Target, ABC transporter G family member 3 (ABCG3) from Arabidopsis thaliana: IAWKDLTVTMKGKRKYSDKVVKSSNGYAFPGTMTVIMGPAKSGKSTLLRALAGRLPPSAKMYGEVFVNGSKSHMPYGSYGFVERETQLIGSLTVREFLYYSALLQLPGFLFQKRSVVEDAIQAMSLSDYANKLIGGHCYMKGLRSGERRRVSIARELVMRPHILFIDEPLYHLDSVSALLMMVTLKKLASMGCTLVFTIYQSSTEVFGLFDRICLLSNGNTLFFGETLACLQHFSNAGFPCPI

Starting design, a helical minibinder of 87 residues: SPEDLQRLAEKIIELTREVFRALLLAKQGDPETALRKIEDLERKLQELEDEIGKYSPEEAKRLQDEVEKLREWLEWIRKLIEFLLRE

Predicted starting complex, target first:
Amino acid sequence: IAWKDLTVTMKGKRKYSDKVVKSSNGYAFPGTMTVIMGPAKSGKSTLLRALAGRLPPSAKMYGEVFVNGSKSHMPYGSYGFVERETQLIGSLTVREFLYYSALLQLPGFLFQKRSVVEDAIQAMSLSDYANKLIGGHCYMKGLRSGERRRVSIARELVMRPHILFIDEPLYHLDSVSALLMMVTLKKLASMGCTLVFTIYQSSTEVFGLFDRICLLSNGNTLFFGETLACLQHFSNAGFPCPI
Amino acid sequence: SPEDLQRLAEKIIELTREVFRALLLAKQGDPETALRKIEDLERKLQELEDEIGKYSPEEAKRLQDEVEKLREWLEWIRKLIEFLLRE
Repeated sequence: IAWKDLTVTMKGKRKYSDKVVKSSNGYAFPGTMTVIMGPAKSGKSTLLRALAGRLPPSAKMYGEVFVNGSKSHMPYGSYGFVERETQLIGSLTVREFLYYSALLQLPGFLFQKRSVVEDAIQAMSLSDYANKLIGGHCYMKGLRSGERRRVSIARELVMRPHILFIDEPLYHLDSVSALLMMVTLKKLASMGCTLVFTIYQSSTEVFGLFDRICLLSNGNTLFFGETLACLQHFSNAGFPCPI
Repeated sequence: SPEDLQRLAEKIIELTREVFRALLLAKQGDPETALRKIEDLERKLQELEDEIGKYSPEEAKRLQDEVEKLREWLEWIRKLIEFLLRE
């Protein structure tokens, strides 16, 4: 996926003060992790949604988005989008939740849906939790936030997407859970899934796992390139990356 | 008592599983039997909600929240089954 001169404006106020993303350029190679980083209100979630074709009706997009060299929106079912918070069904086990999600979304025989579910469990390192209740409701202790976040991503994997967009995969995770999430996502990318996601901030260990970085501030792209080049770029300018 | 509330939680879990088993039955080509199961499950859910209502709102809040979520799933699944029956 690539984008060129991508500008997003918000409708309903003043026509020239509402640019949320300003002439952004970038790309994500197949099987890599491309991260959109920035502080709150930097435009990172808006850029993510623009790339996924998920902008709200109040927003207007200018510029171009290319998927595999084609100038078109991605077809439904060819990509996954993981919201910042996802509702899970606590009364189901992990396997059951993914199975019924696949049943509702995919045509095919029952055994085919079971195969997709087992692949998603394996990909998100959920094998030890597959028969455990998701929980987190009334008088039932369940999965911790890290496992719950991996289940929400696995739910999107049952569609077998080529590109997966994730809004804040580390949201509300402690440092250990965040590292496990990134290691899991790195492995998922190496198996052929293209990952594009947003991050507010990261530790040095997590930062080293990213393949490409898009740094945003106030809608402007301050840097786009490989992780190592990002560190060198700011060091050469006298502003070493704070982490 | 805490044990009574735990027992009610376990009933909610079992009802939820039965609702999704009815969904499976409908998708496997027997939506008439699935609809009858859904109607029975709606009745069981009402009985469970009535039993939960005997506790104070503070004690029962989380159980009531889960019952409401299950009711939404029941309604959605019933509509799906009714759609399948028109075919």

The site has a helical part, with the target's Glu96, Tyr100, Leu103 and Leu104, and a loop part that includes Ile89, Ser91, Leu92 and the stretch from His137 to Met140. The binder meets it with helices 1 and 3. Its Phe20 rests against Ile89, Leu92 and Tyr100, its Trp73 lies on Ile89 and Leu104, and its Arg17 forms a salt bridge with Glu96. Throughout, residues named with numbers of 87 or above are the target's, and the rest are the binder's.

All structures and outcomes here are computed predictions, not measurements.

## Round 1: position 76

We begin on helix 3 with tryptophan 76 to leucine. The tryptophan lies against the target's Leu104. With this mutation, predicted binding holds about steady, and the starting design remains the incumbent, the best design so far. Leu76 makes no lasting target contact, which suggests that the tryptophan's contact contributes little.

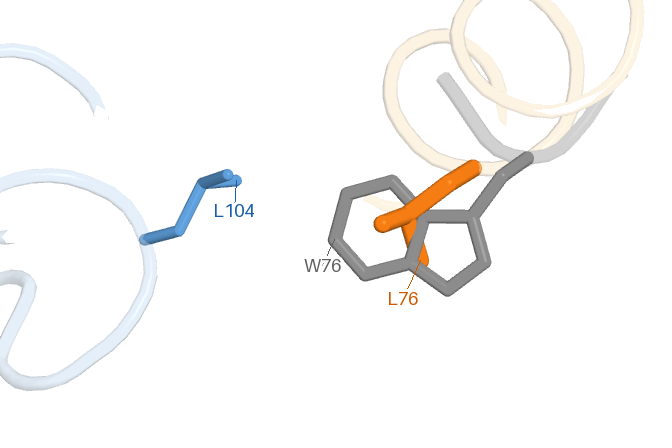
Tryptophan 76 to leucine near Leu104, with the old side chain gray, the new one orange and the target blue. In every panel, a dashed line is a polar contact in that particular model; the discussion ignores those that don't recur across predictions.

## Round 2: positions 69 and 76

Next come lysine 69 to leucine and tryptophan 76 to tyrosine, both on helix 3. Only the tryptophan has a steady partner, Leu104. The variant is predicted to bind slightly more tightly than the incumbent and replaces it. Tyr76 just grazes Leu104, and Leu69 has no steady contact. Elsewhere Ala9 gains Cys138, Arg62 loses it, and Lys27 leaves Leu103. These shifts do not explain the gain, and neither mutation can take sole credit.

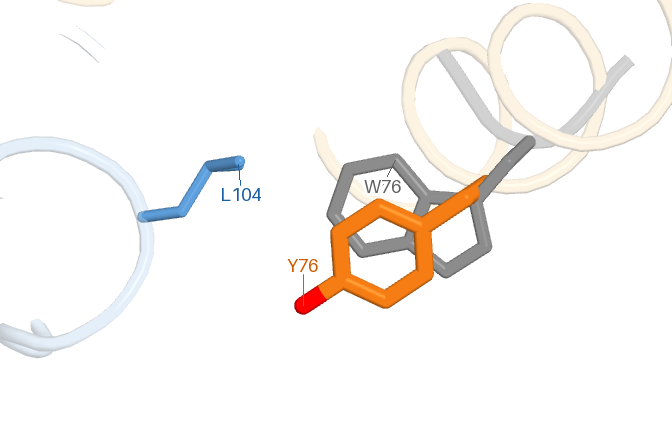
Tryptophan 76 to tyrosine beside the target's Leu104.

## Round 3: positions 13 and 69

Isoleucine 13 to phenylalanine is paired with leucine 69 back to lysine. Ile13, on helix 1, touches Ser91 and Met140. Relative to the incumbent, the pair makes a slightly poorer predicted binder and is dropped. Phe13 keeps the same partners, Arg17 gains a hydrogen bond to the Ser91 backbone, and Ala9 loses Cys138. The larger ring seems to add little, though Lys69, with no steady contact, may share the blame.

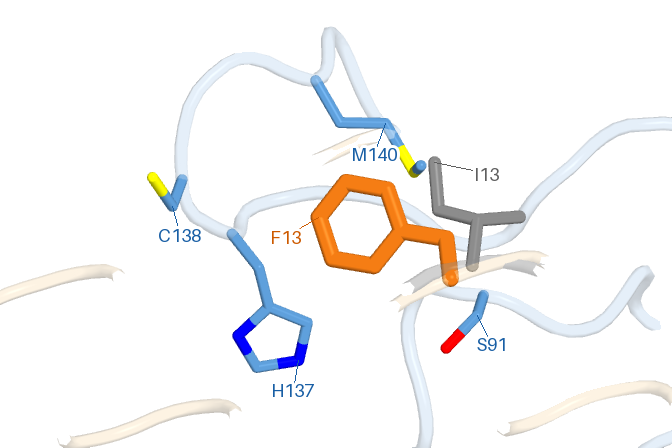
Isoleucine 13 to phenylalanine among the target's Ser91, His137, Cys138 and Met140.

## Round 4: position 69

Leucine 69 to arginine changes a residue with no steady hold on the target. With this mutation, predicted binding improves, and the variant becomes the incumbent. Arg69 has no steady partner either, so the contacts offer no explanation. A charged side chain may simply suit this spot better than a greasy one.

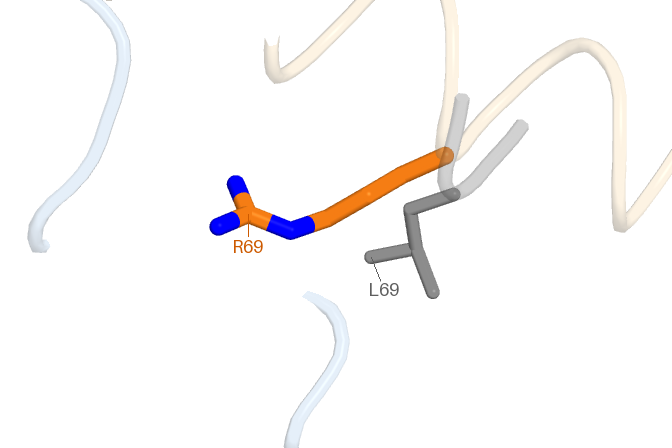
Leucine 69 to arginine, with no target residue near enough to draw.

## Round 5: position 62

Now consider arginine 62 to tyrosine on helix 3. The arginine hydrogen-bonds to the backbone of Gly136 and leans on Tyr139. The modelled complex is tighter than the incumbent's, so Tyr62 is carried forward. Its ring settles against His137 and Cys138. On helix 1, Gln6 and Ala9 now touch Tyr139, and Gln6 hydrogen-bonds to its backbone, while contacts from this helix to His137 and Cys138 are lost. Plausibly, an uncharged residue at 62 lets both helices sit better around the loop.

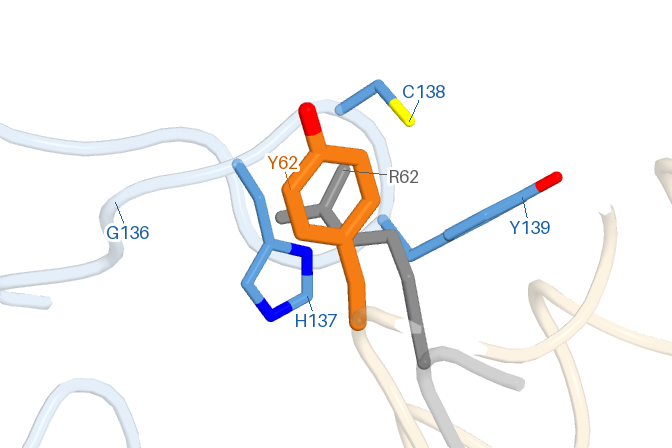
Arginine 62 to tyrosine by the target's Gly136, His137, Cys138 and Tyr139.

## Round 6: positions 62, 69 and 80

This round combines tyrosine 62 to arginine, arginine 69 to lysine and leucine 80 to phenylalanine, all on helix 3. In the incumbent, Tyr62 touches His137 and Cys138, Arg69 now brushes Gln87, and Leu80 brushes Leu104. The result is a far poorer predicted binder, and the incumbent stays. Arg62 only skims the loop, Phe80 finds no steady partner, and Gln6 lets go of Tyr139. Undoing two helpful mutations probably matters, but Phe80's share cannot be separated.

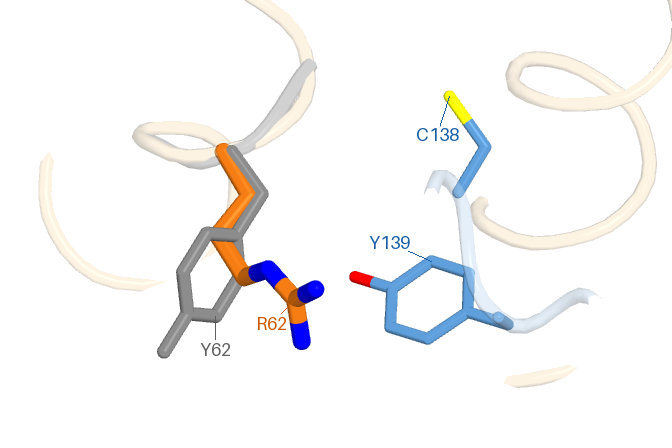
Tyrosine 62 to arginine near the target's Cys138 and Tyr139, with the old binder laid onto the new pose.

## Round 7: positions 62, 69 and 72

Tyrosine 62 to arginine and arginine 69 to lysine now accompany glutamate 72 to aspartate, at a helix 3 position without steady target contact. With these mutations, predicted binding weakens, and none is kept. Asp72 also has no partner. Arg62 touches Cys138 but not His137, and Gln6 again loses Tyr139, which points toward the reversions as the likelier cause.

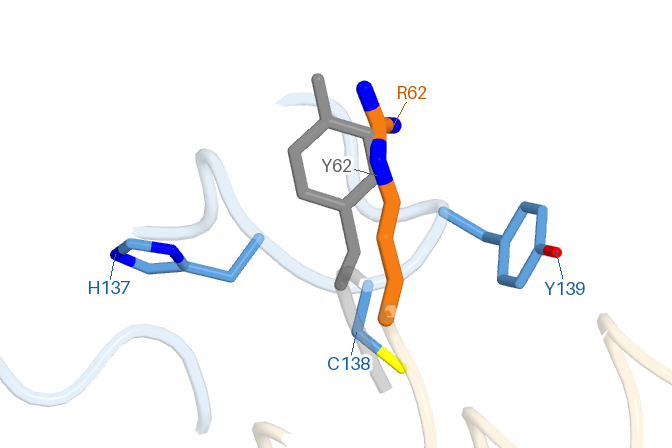
Tyrosine 62 to arginine beside the target's His137, Cys138 and Tyr139.

## Round 8: positions 24, 62 and 69

Leucine 24 to methionine joins tyrosine 62 to arginine and arginine 69 to lysine. Leu24, on helix 1, rests on Leu103. The variant is predicted to bind far less tightly than the incumbent and is discarded. Met24 trades Leu103 for Tyr99 and Tyr100, and the Gln6 contacts disappear. Leaving Leu103 may add to the cost of the reversions.

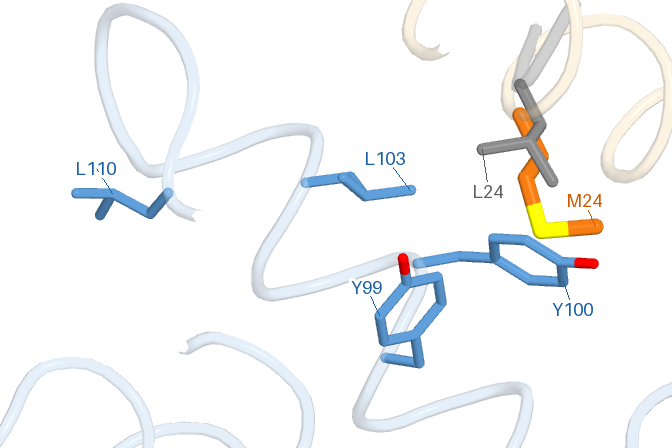
Leucine 24 to methionine among the target's Tyr99, Tyr100, Leu103 and Leu110.

## Round 9: positions 28, 62 and 69

Here glutamine 28 to methionine comes with tyrosine 62 to arginine and arginine 69 to lysine. Gln28, on helix 1, lightly touches Leu110. Relative to the incumbent, the set makes a poorer predicted binder and is not kept. Although more hydrophobic, Met28 fails to settle on Leu110. Arg62 sits on Cys138, and the loss of Gln6's hydrogen bond again suggests a looser fit at the loop.

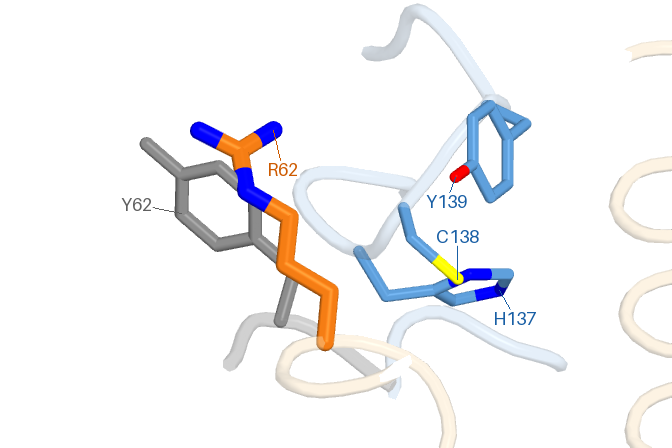
Tyrosine 62 to arginine, shown with the target's His137, Cys138 and Tyr139.

## Round 10: position 62

Tyrosine 62 to histidine replaces the ring lying on His137 and Cys138 with a smaller one. With this mutation, predicted binding improves slightly, giving a new incumbent. His62 keeps only His137. Contact with Cys138 therefore appears dispensable here, and the compact ring may fit a little more easily.

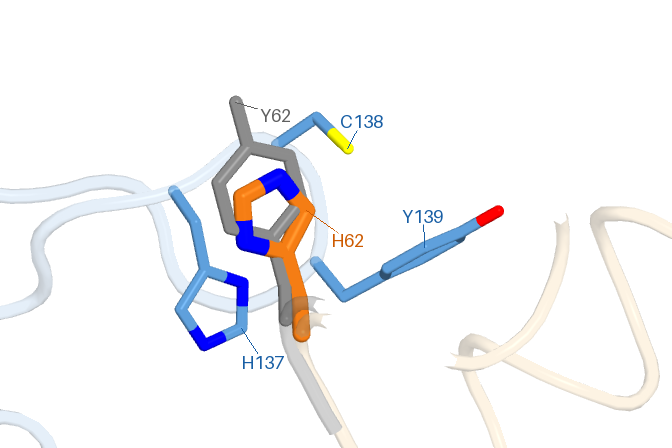
Tyrosine 62 to histidine next to the target's His137, Cys138 and Tyr139.

## Round 11: positions 59, 62 and 69

The mutations are glutamate 59 to leucine, histidine 62 to arginine and arginine 69 to lysine. Glu59, on helix 3, grazes Tyr139, while His62 rests on His137. The modelled complex is far weaker than the incumbent's, so nothing carries forward. Leu59 has no steady partner, Arg62 scarcely reaches Cys138, and Gln6 parts from Tyr139. A poorer grip on the loop is the likely reason.

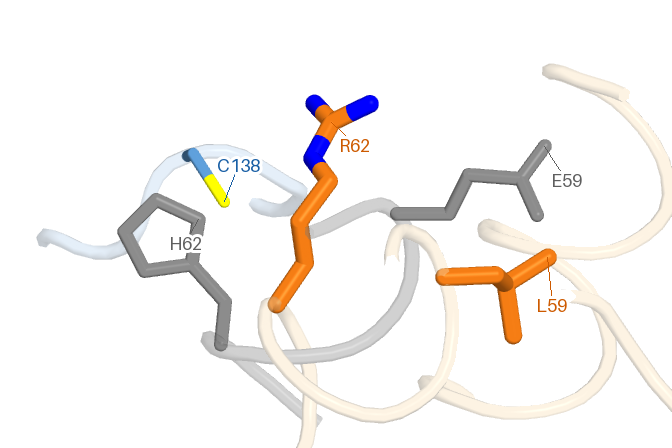
Histidine 62 to arginine and glutamate 59 to leucine near the target's Cys138, with the old binder laid onto the new pose.

## Round 12: positions 24, 62 and 69

Leucine 24 to tyrosine is tried with histidine 62 to arginine and arginine 69 to lysine. In this incumbent, Leu24 touches both Leu103 and Leu110. The mutations make a far poorer predicted binder and are dropped. Tyr24 abandons both leucines for Tyr99, and Gln6 loses Tyr139. As with methionine, a longer side chain may fit this patch badly, though neither is tested alone.

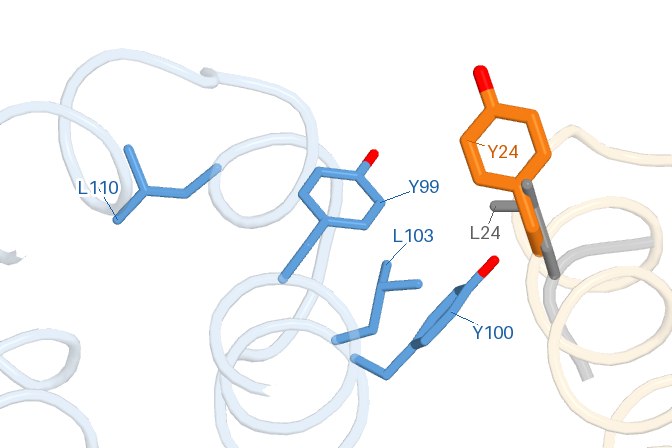
Leucine 24 to tyrosine among the target's Tyr99, Tyr100, Leu103 and Leu110.

## Round 13: positions 62 and 69

Histidine 62 to leucine and arginine 69 to lysine alter the residues that rest on His137 and brush Gln87. With this pair, predicted binding is about unchanged, and the incumbent stays. Leu62 touches His137 and Tyr139, and Gln6 keeps its hydrogen bond. Lys69 is tolerated in this setting, which suggests that Arg62 is the more damaging of the recurring reversions and that position 62 need not be aromatic.

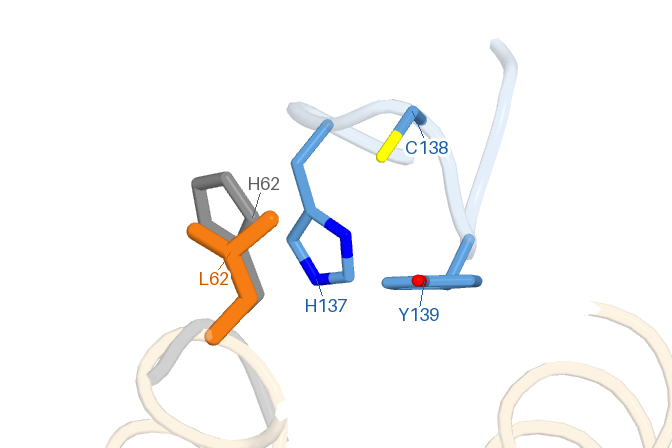
Histidine 62 to leucine by the target's His137, Cys138 and Tyr139.

## Round 14: positions 23, 62 and 69

Leucine 23 to phenylalanine accompanies histidine 62 to arginine and arginine 69 to lysine. Leu23, on helix 1, lies against Leu103 and Leu104. The variant is expected to bind less tightly than the incumbent and is set aside. Phe23 keeps both partners, while Arg62 moves to Cys138. Glu59 gains a backbone hydrogen bond to Tyr139 as Gln6 loses its own, so the trouble again seems to lie at the rearranged loop contacts.

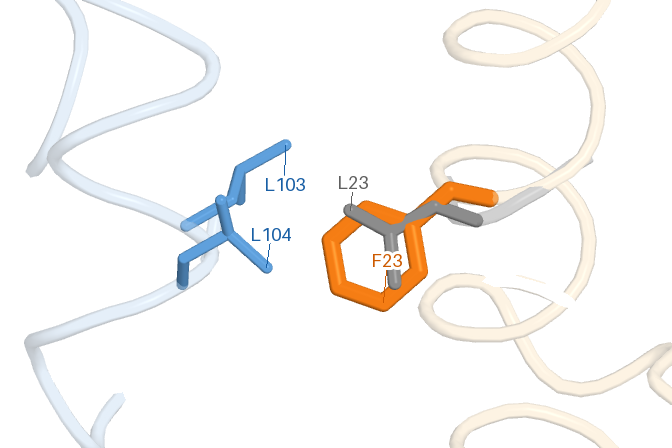
Leucine 23 to phenylalanine against the target's Leu103 and Leu104.

## Round 15: positions 62 and 69

Histidine 62 to arginine, at the His137 contact, is paired with arginine 69 to glutamate, a charge reversal near Gln87. Relative to the incumbent, this makes a far poorer predicted binder, and it is rejected. Glu69 only skims Gln87 and Leu88, Arg62 rests on Cys138, and Gln6's hydrogen bond is lost. The negative charge may compound the cost of Arg62, but the contacts do not show how.

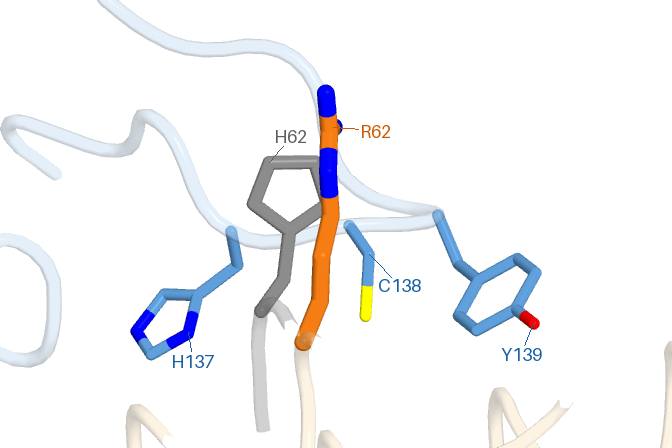
Histidine 62 to arginine beside the target's His137, Cys138 and Tyr139.

## What the target wants

The overall best is the design from round 10: SPEDLQRLAEKIIELTREVFRALLLAKQGDPETALRKIEDLERKLQELEDEIGKYSPEEAKHLQDEVERLREWLEYIRKLIEFLLRE

It carries arginine 62 to histidine, lysine 69 to arginine and tryptophan 76 to tyrosine. It is predicted to bind far better than the start, with moderate confidence in the modelled interface.

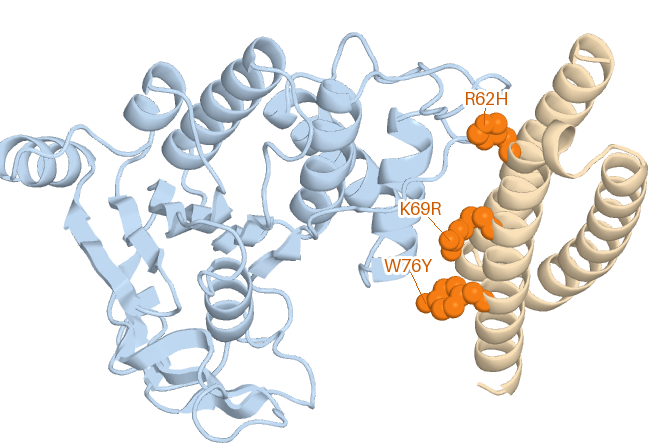
The final complex, with the target pale blue, the binder pale orange and the side chains that differ from the start as orange spheres.

The predictions favor a hydrophobic binder face, with Phe20, Leu23, Leu24 and Trp73 covering the target's Ile89, Leu92, Tyr100, Leu103, Leu104 and Leu110. Small or aliphatic residues at 5, 9, 12, 13 and 63 meet Tyr139 and Met140. Polar links join Arg17 to Glu96, Glu66 to His137, and Gln6 and Lys27 to the backbones of Tyr139 and Leu103. Most of these positions are never varied, so their roles are inferred from structure.

The clearest predicted preference is for histidine, tyrosine or leucine at 62, lying against His137 while Gln6 holds Tyr139. Arginine is favored over leucine at 69 despite little contact, and position 76 appears tolerant. The predictions argue against arginine at 62 and, less certainly because other mutations accompany them, against glutamate at 69, methionine or tyrosine at 24, and phenylalanine at 80.